Side-chain mutations in a minibinder against an MSS4 homolog

The target was the guanine nucleotide exchange factor MSS4 homolog from Polyneoptera.

Target sequence: MTSQELGPIPKVSTICSLEEQVKDGKNRHLVKCQRCPSKILNPGMAVYKQVEFPLPYMKKKSDASNSTEEEVVKDYWVVDDMYHFENVGFSNTISGIKYLACADCEVGPIGWFDIAAKTSYVALSRVLHGHG

Starting sequence of the 79-residue minibinder: NNKMKRYIMNNFRISEEIFDEMFAYYNELRNKYGLSEKEASDEVGKRFKEVMAQRGRDVPDEDADHFIFAILKFARKLQ

Predicted complex (target, then binder):
């Protein structure tokens, strides 16, 4: 976060960034909410995978727009046992999935849940990774 | 606290009475009978589906699981 944060354009998906974030295929660091102090996943609780999935852009509580804009997000912390989460909220079902949000501050979507597979996907780009 | 409780109630479309009943049952199983979080959650999930069915709502398994998980997280916040 020091000299590398001062580079021209910080990107999360670089090879170096992934090596810092992934240990033995799992999250090396604590996964935290971007907006509040909430812990989402302790180290080692999720598997890194690349899966292309369209996620709506994150909304604030004051955002009243009916935005349907989405971006394809590729990098995920995958959780197949919901008890691995320290803190997460699940939305109502929409077309066979649920969206994930921070249960403390309601910011989201931070990921998606595949109902048929009972598997959660937390987007690396929508959370913080700490040293806890 | 009240914000998290109201979020859970609104998200799962349940009354305060049902929330309070399930939360109380969860705590009873944990504190009086010493069940693990997973064991208590499984039992509360069964009770929740029965209670909701009596009220004409057929709750899908994943919705029941996610509601009881929210109860568990709420209980953790109060420790």
């Amino acid at each position: 976060m020091t000299s590398q944060e001062l580079g021209p354009i910080p990107k999360v998906s670089t090879i170096c960034s992934l090596e810092e974030q992934v240990k033995d295929g799992k999250n090396r660091h604590l996964v935290k909410c971007q907006r509040c102090p909430s812990k989402i996943l302790n180290p080692g609780m999720a598997v890194y995978k690349q899966v292309e999935f369209p996620l709506p852009y994150m909304k604030k509580k004051s955002d009243a727009s009916n935005s349907t804009e989405e971006e394809v997000v590729k990098d995920y912390w995958v959780v197949d046992d919901m008890y691995h989460f320290e803190n997460v909220g699940f939305s109502n079902t929409i077309s066979g999935i649920k969206y994930l949000a921070c249960a403390d501050c309601e910011v989201g979507p931070i990921g998606w849940f595949d109902i048929a597979a009972k598997t959660s996907y937390v987007a690396l780009s929508r959370v913080l990774h700490g040293h806890g | 606290n009240n914000k998290m409780k109201r979020y859970i109630m609104n998200n799962f479309r349940i009354s305060e009475e049902i929330f309070d009943e399930m939360f109380a049952y969860y705590n009873e199983l944990r504190n009086k009978y010493g069940l693990s979080e997973k064991e208590a959650s499984d039992e509360v999930g069964k009770r929740f589906k029965e209670v909701m069915a009596q009220r004409g709502r057929d709750v899908p398994d994943e919705d029941a699981d996610h509601f009881i998980f929210a109860i568990l997280k709420f209980a953790r916040k109060l420790q």

However plausible they seem, all structures and binding effects described here were computed, not measured.

The first variant carried Y7->R in helix 1 of the binder and was predicted to be helpful. The tyrosine had rested against target E106. Arginine kept that contact, added a salt bridge to the same glutamate, and formed hydrogen bonds to the backbone of target A103 and D104. A long, positively charged hydrogen-bond donor probably suited this acidic loop better than an aromatic ring did. This variant became the template, the best design so far, on which further mutations were made and judged.

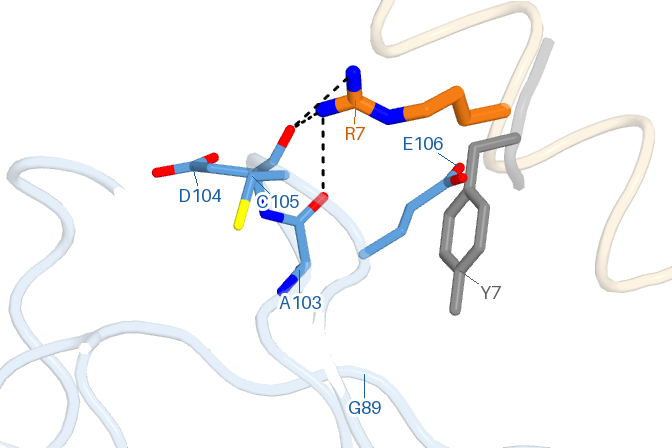
Y7->R near target A103, D104 and E106, with the old side chain in gray, the new one in orange and target residues in blue. In every panel, a dashed line is a polar contact in that particular model; the text goes by what most predictions agree on, which may be fewer bonds.

Combining R7->P, R13->P and K77->N gave a large predicted loss. In the template, binder R7 engaged the acidic loop and K77, in helix 4, formed a salt bridge with target D104, while R13 lay in a binder loop without a lasting target contact. The variant could not be placed reliably on the target. It lacked both salt-bridging side chains, and proline may also have disrupted helix 1, but these effects could not be separated.

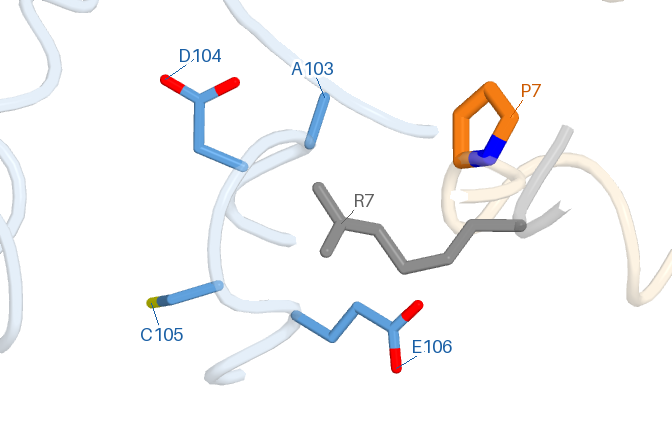
R7->P beside target A103, D104, C105 and E106.

The pair N11->I and E62->D was predicted to be harmless, though it brought no gain and was not kept. In binder helix 1, N11 had donated or accepted a hydrogen bond at the backbone of target F90, whereas isoleucine only grazed target F90 and N92. In helix 4, the shorter acid at position 62 exchanged packing against target I115 for a salt bridge with target K98. The new charge pair may have offset the lost contacts.

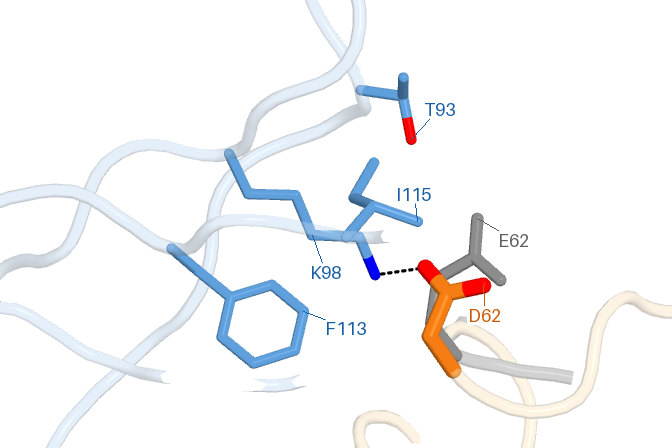
E62->D with target T93, K98, F113 and I115.

R76->I, in helix 4, was predicted to be neutral. The arginine had only brushed target F85, and isoleucine found no consistent partner, although binder F69 picked up a contact with target V88. Position 76 appeared to contribute little in this template, which stayed unchanged.

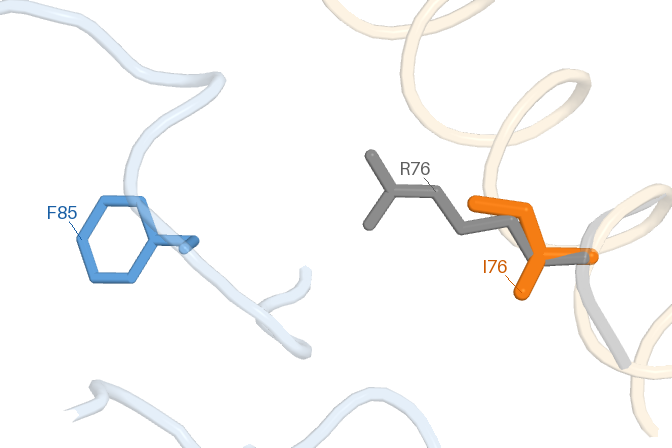
R76->I near target F85.

A predicted loss followed from S41->M in helix 3. Serine had made slight contact with target Y83, and methionine packed against that ring, but binder K38 lost its own packing there. The larger side chain may have displaced a useful neighbor, showing how a new contact can come at the expense of an existing one.

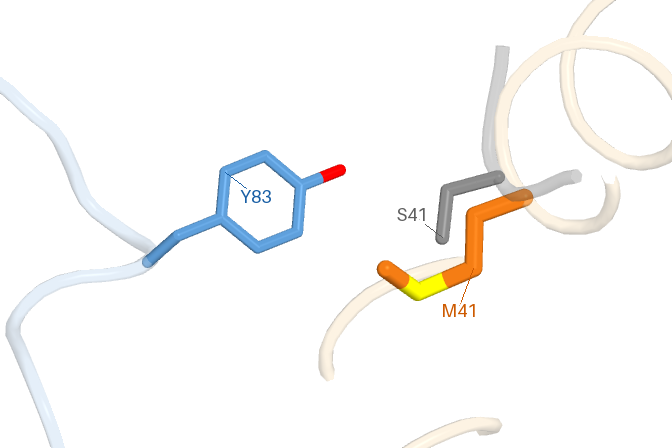
S41->M beside target Y83.

Reversing a charge with R13->E made no appreciable predicted difference. Neither side chain held a contact with the target from this binder loop, which probably explained the indifference to charge. The template retained arginine.

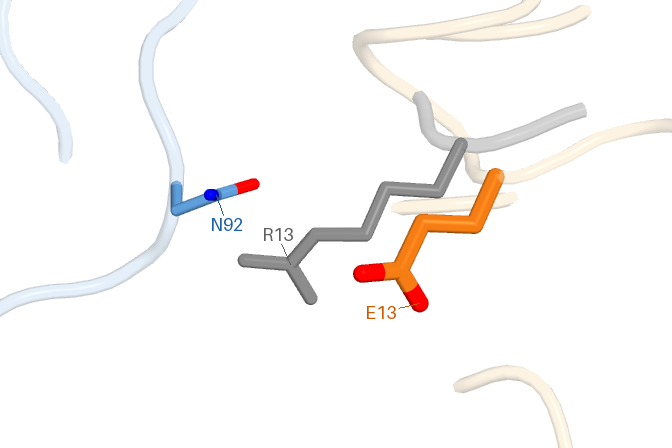
R13->E with target N92.

H66->G was predicted to be very harmful. From helix 4, the histidine had packed against target F90, K98 and F113 and formed a hydrogen bond to that lysine. With glycine, no dependable binding arrangement emerged. Removing the ring probably left this partly aromatic surface uncovered, and the flexibility of glycine may also have weakened the helix.

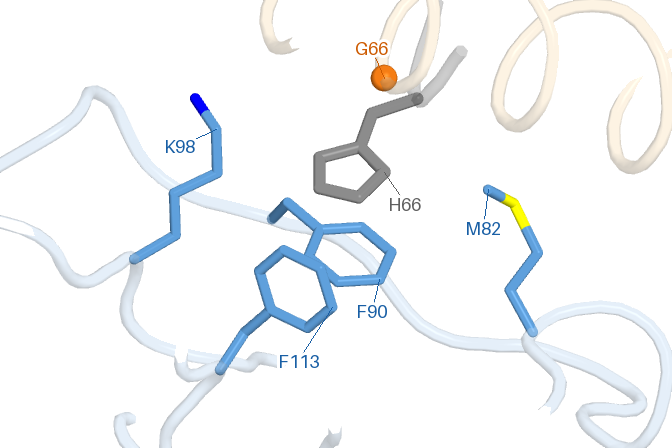
H66->G among target M82, F90, K98 and F113.

F69->R, also in helix 4, produced a large predicted loss. Phenylalanine had lain against target M82, Y83 and F85, and the position of the arginine variant on the target was uncertain. These sulfur-containing and aromatic side chains formed a largely nonpolar patch, which presumably offered little compensation for burying a charge.

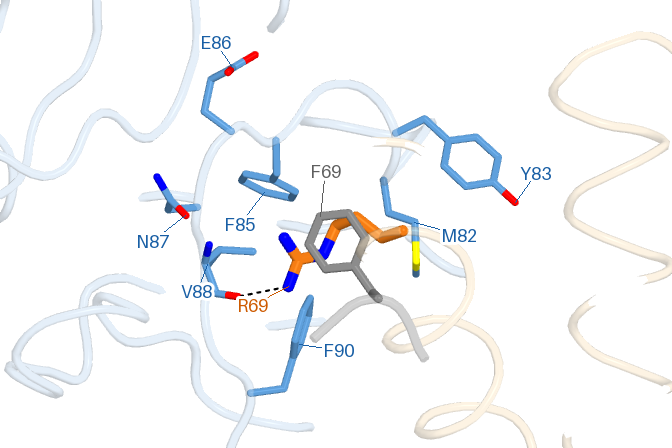
F69->R facing target M82, Y83, F85, V88 and F90.

Together, R13->H and D63->P were predicted to be harmful. Binder position 13 remained without a stable partner. At position 63, proline removed the salt bridge to target K98, and although binder E62 now packed against that lysine and paired with its charge, the exchange did not make up the deficit. Given the tolerance of position 13 for glutamate, D63->P was the likelier cause, through the lost bridge or a distortion of helix 4, but it was not tested alone.

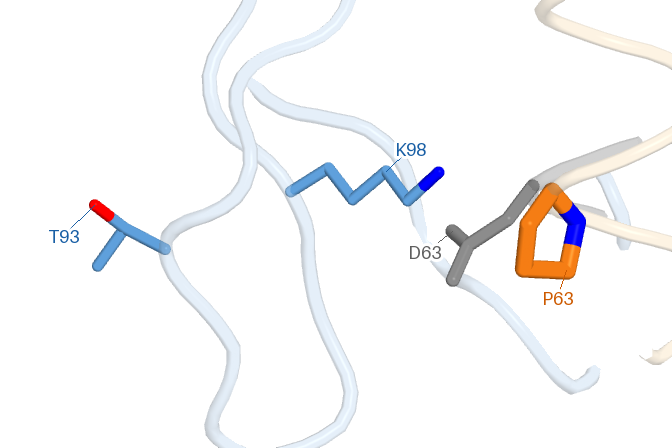
D63->P near target T93 and K98.

R13->Q was predicted to be harmless but offered no advantage, so the template stood. Glutamine, like arginine, made no persistent contact with the target. Positive, negative and uncharged side chains had now fared alike here, as expected for a loop position outside the interface.

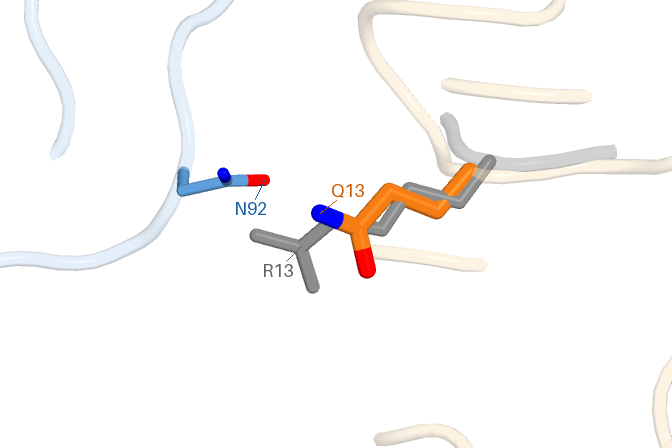
R13->Q with target N92.

The triple mutation F69->S, K73->M and K77->R gave a predicted loss. In the template, binder F69 covered the nonpolar patch, K73 formed hydrogen bonds to the backbone of target F85 and E86, and K77 paired with target D104. The modelled complex was too uncertain to show what replaced these contacts. Serine offered little nonpolar surface and the methionine side chain could not donate hydrogen bonds, so either might have contributed, while arginine at least preserved the charge at position 77.

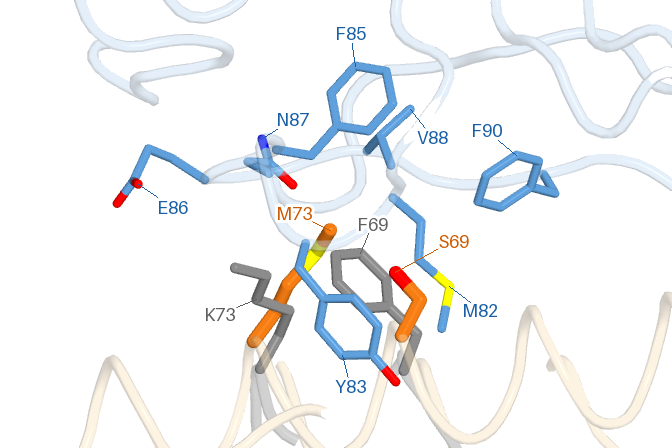
K73->M and F69->S with target M82, Y83, F85 and E86.

A large predicted loss came with R7->N, D65->Y and R76->E. Binder R7 had held target A103, D104 and E106, whereas binder D65 and R76 had only skimmed target M82 and F85, respectively. No trustworthy placement was found for the variant. Removing two arginines and introducing a glutamate near acidic target loops was plausibly unfavorable, although the bulky tyrosine could also have interfered.

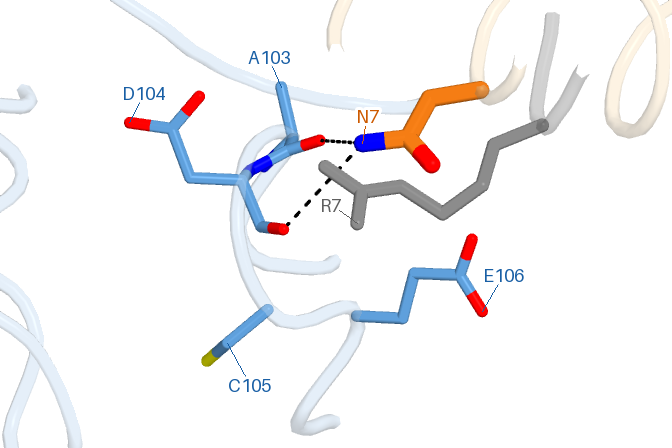
R7->N beside target A103, D104, C105 and E106.

F69->V on its own was predicted to be strongly harmful. It removed the ring that had contacted target M82, Y83 and F85, and the binder no longer had a well-defined place on the target. Nonpolar character alone was apparently insufficient. Valine was probably too short to span the patch, and its branching close to the backbone is also less favorable in a helix.

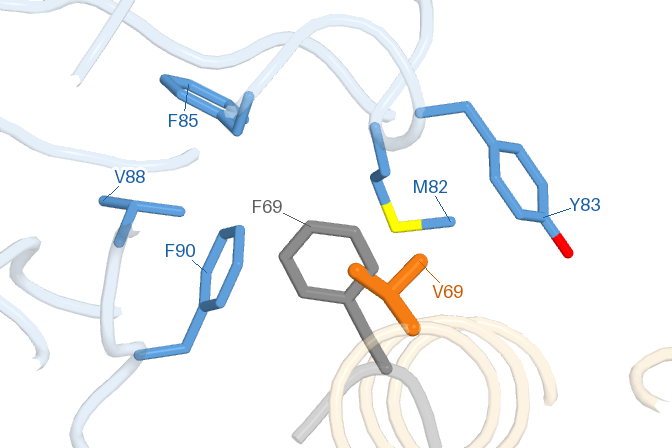
F69->V facing target M82, Y83, F85, V88 and F90.

K73->R brought a large predicted gain. Lysine had packed against target E86 and formed hydrogen bonds to the backbone of target F85 and E86. Arginine retained the backbone bond to E86, lay against target N87 and formed a salt bridge with target D104, while binder F69 gained packing against target V88. Since the charge was unchanged, the benefit probably came from the longer reach and broad guanidinium group of arginine, which engaged two target loops at once. This variant became the template.

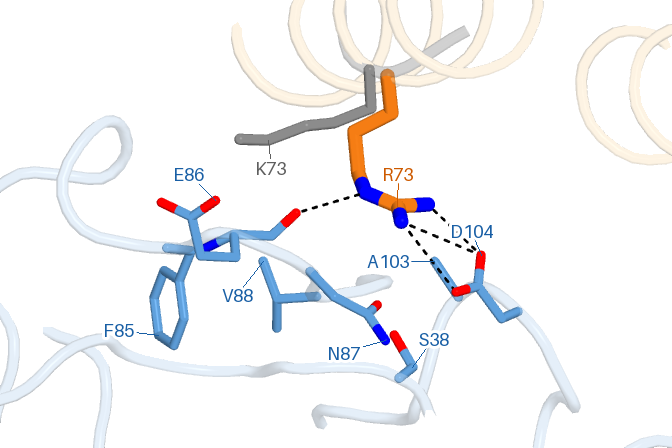
K73->R among target F85, E86, N87, V88 and D104.

On the new template, R76->K was predicted to be harmful. Arginine had made light contact with target F85 and E86, and lysine maintained neither. Binder S41 gained a hydrogen bond to target Y83, but binder R73 lost its salt bridge with target D104. R76 may therefore have helped to position R73, which would explain why isoleucine at position 76 had been tolerated while residue 73 was still lysine.

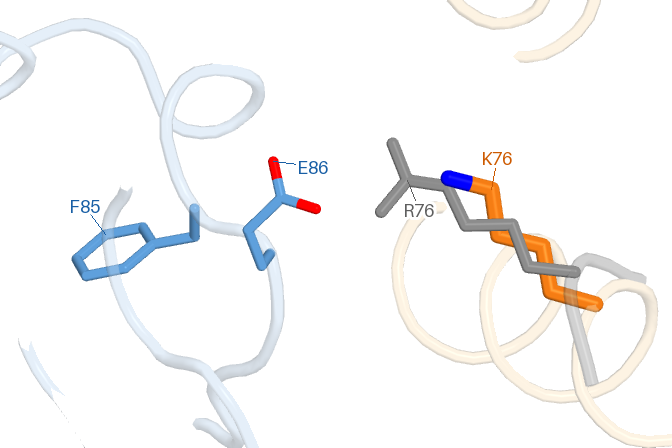
R76->K near target F85 and E86.

R7->H led to a predicted loss. In this template, arginine packed against target E106 and formed a salt bridge with it, whereas histidine scarcely reached the glutamate. Histidine is shorter and mostly uncharged at neutral pH, so the result agreed with the earlier comparison to tyrosine in suggesting a need for both length and positive charge.

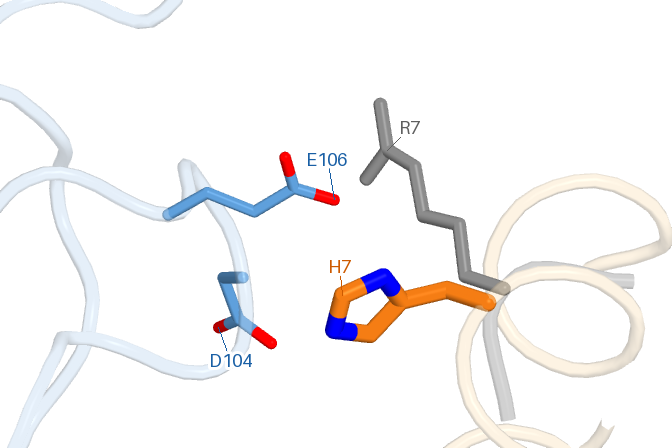
R7->H beside target D104 and E106.

N10->R and D42->I were jointly predicted to be helpful. In helix 1, asparagine had lacked a regular partner, and arginine joined binder R7 in pairing with target E106. In helix 3, aspartate had grazed target Y83, while isoleucine made no sustained contact. The added salt bridge was the most visible explanation, but neither mutation was examined alone. Both passed into the template.

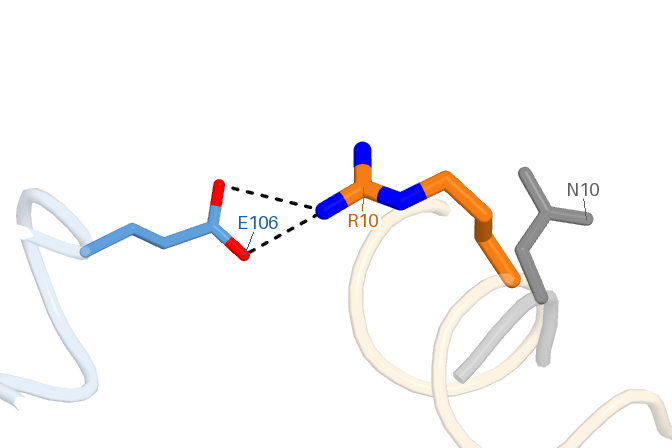
N10->R with target E106.

The combination of S41->G, I68->G and L72->Y yielded a predicted gain and was carried forward. All three binder positions lay around target Y83. Glycine at position 41 reduced the packing that serine made in this template to a light touch, glycine at position 68 just reached the ring where isoleucine had held no contact, and tyrosine took over the packing of leucine at position 72. Binder I42 now packed against target Y83 and formed a hydrogen bond to it through its own backbone. Binder H66 gained contact with target M82 but lost its hydrogen bond to target K98. The glycines may have made room for target Y83 to settle between helices 3 and 4, consistent with the earlier loss from methionine at position 41, although the gain could be assigned only to the set.

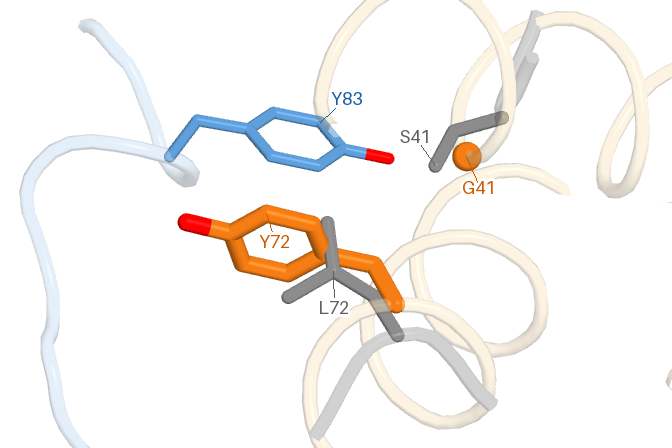
L72->Y and S41->G around target Y83.

This variant was the best design overall, with a large predicted gain over the start and a confidently modelled interface. It carried Y7->R, N10->R, S41->G, D42->I, I68->G, L72->Y and K73->R.

Final sequence: NNKMKRRIMRNFRISEEIFDEMFAYYNELRNKYGLSEKEAGIEVGKRFKEVMAQRGRDVPDEDADHFGFAIYRFARKLQ

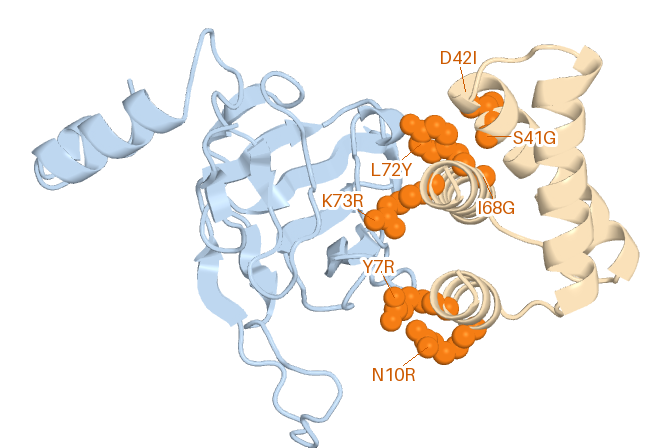
The final complex, with the target in pale blue, the binder in pale orange and side chains that differ from the start as orange spheres.

Taken together, the predictions favored a binder that presented rings from helix 4 to the nonpolar surface of the target. Binder H66 covered target M82, F90, K98 and F113, and binder F69 covered target M82, Y83, F85 and V88. Target Y83 was best accommodated by binder K38, I42 and Y72 in combination with glycines at positions 41 and 68. Around this center, the acidic target loops favored arginine, with binder R7 and R10 pairing with target E106, binder R73 with target D104, and binder R76 with target E86. The evidence was most direct at positions 7 and 73, where arginine also bonded to the target backbone. Binder K38 and D63 supplied further salt bridges to target D81 and K98, respectively, while binder position 13 tolerated varied polar residues.

The predictions argued against removing the ring at binder position 66, placing a small or charged residue at 69, adding bulk at 41, or using shorter side chains in place of the arginines at 7 and 73, and at 76 once R73 was present. Variants with proline in a contacting helix also fared poorly, although each carried other mutations as well.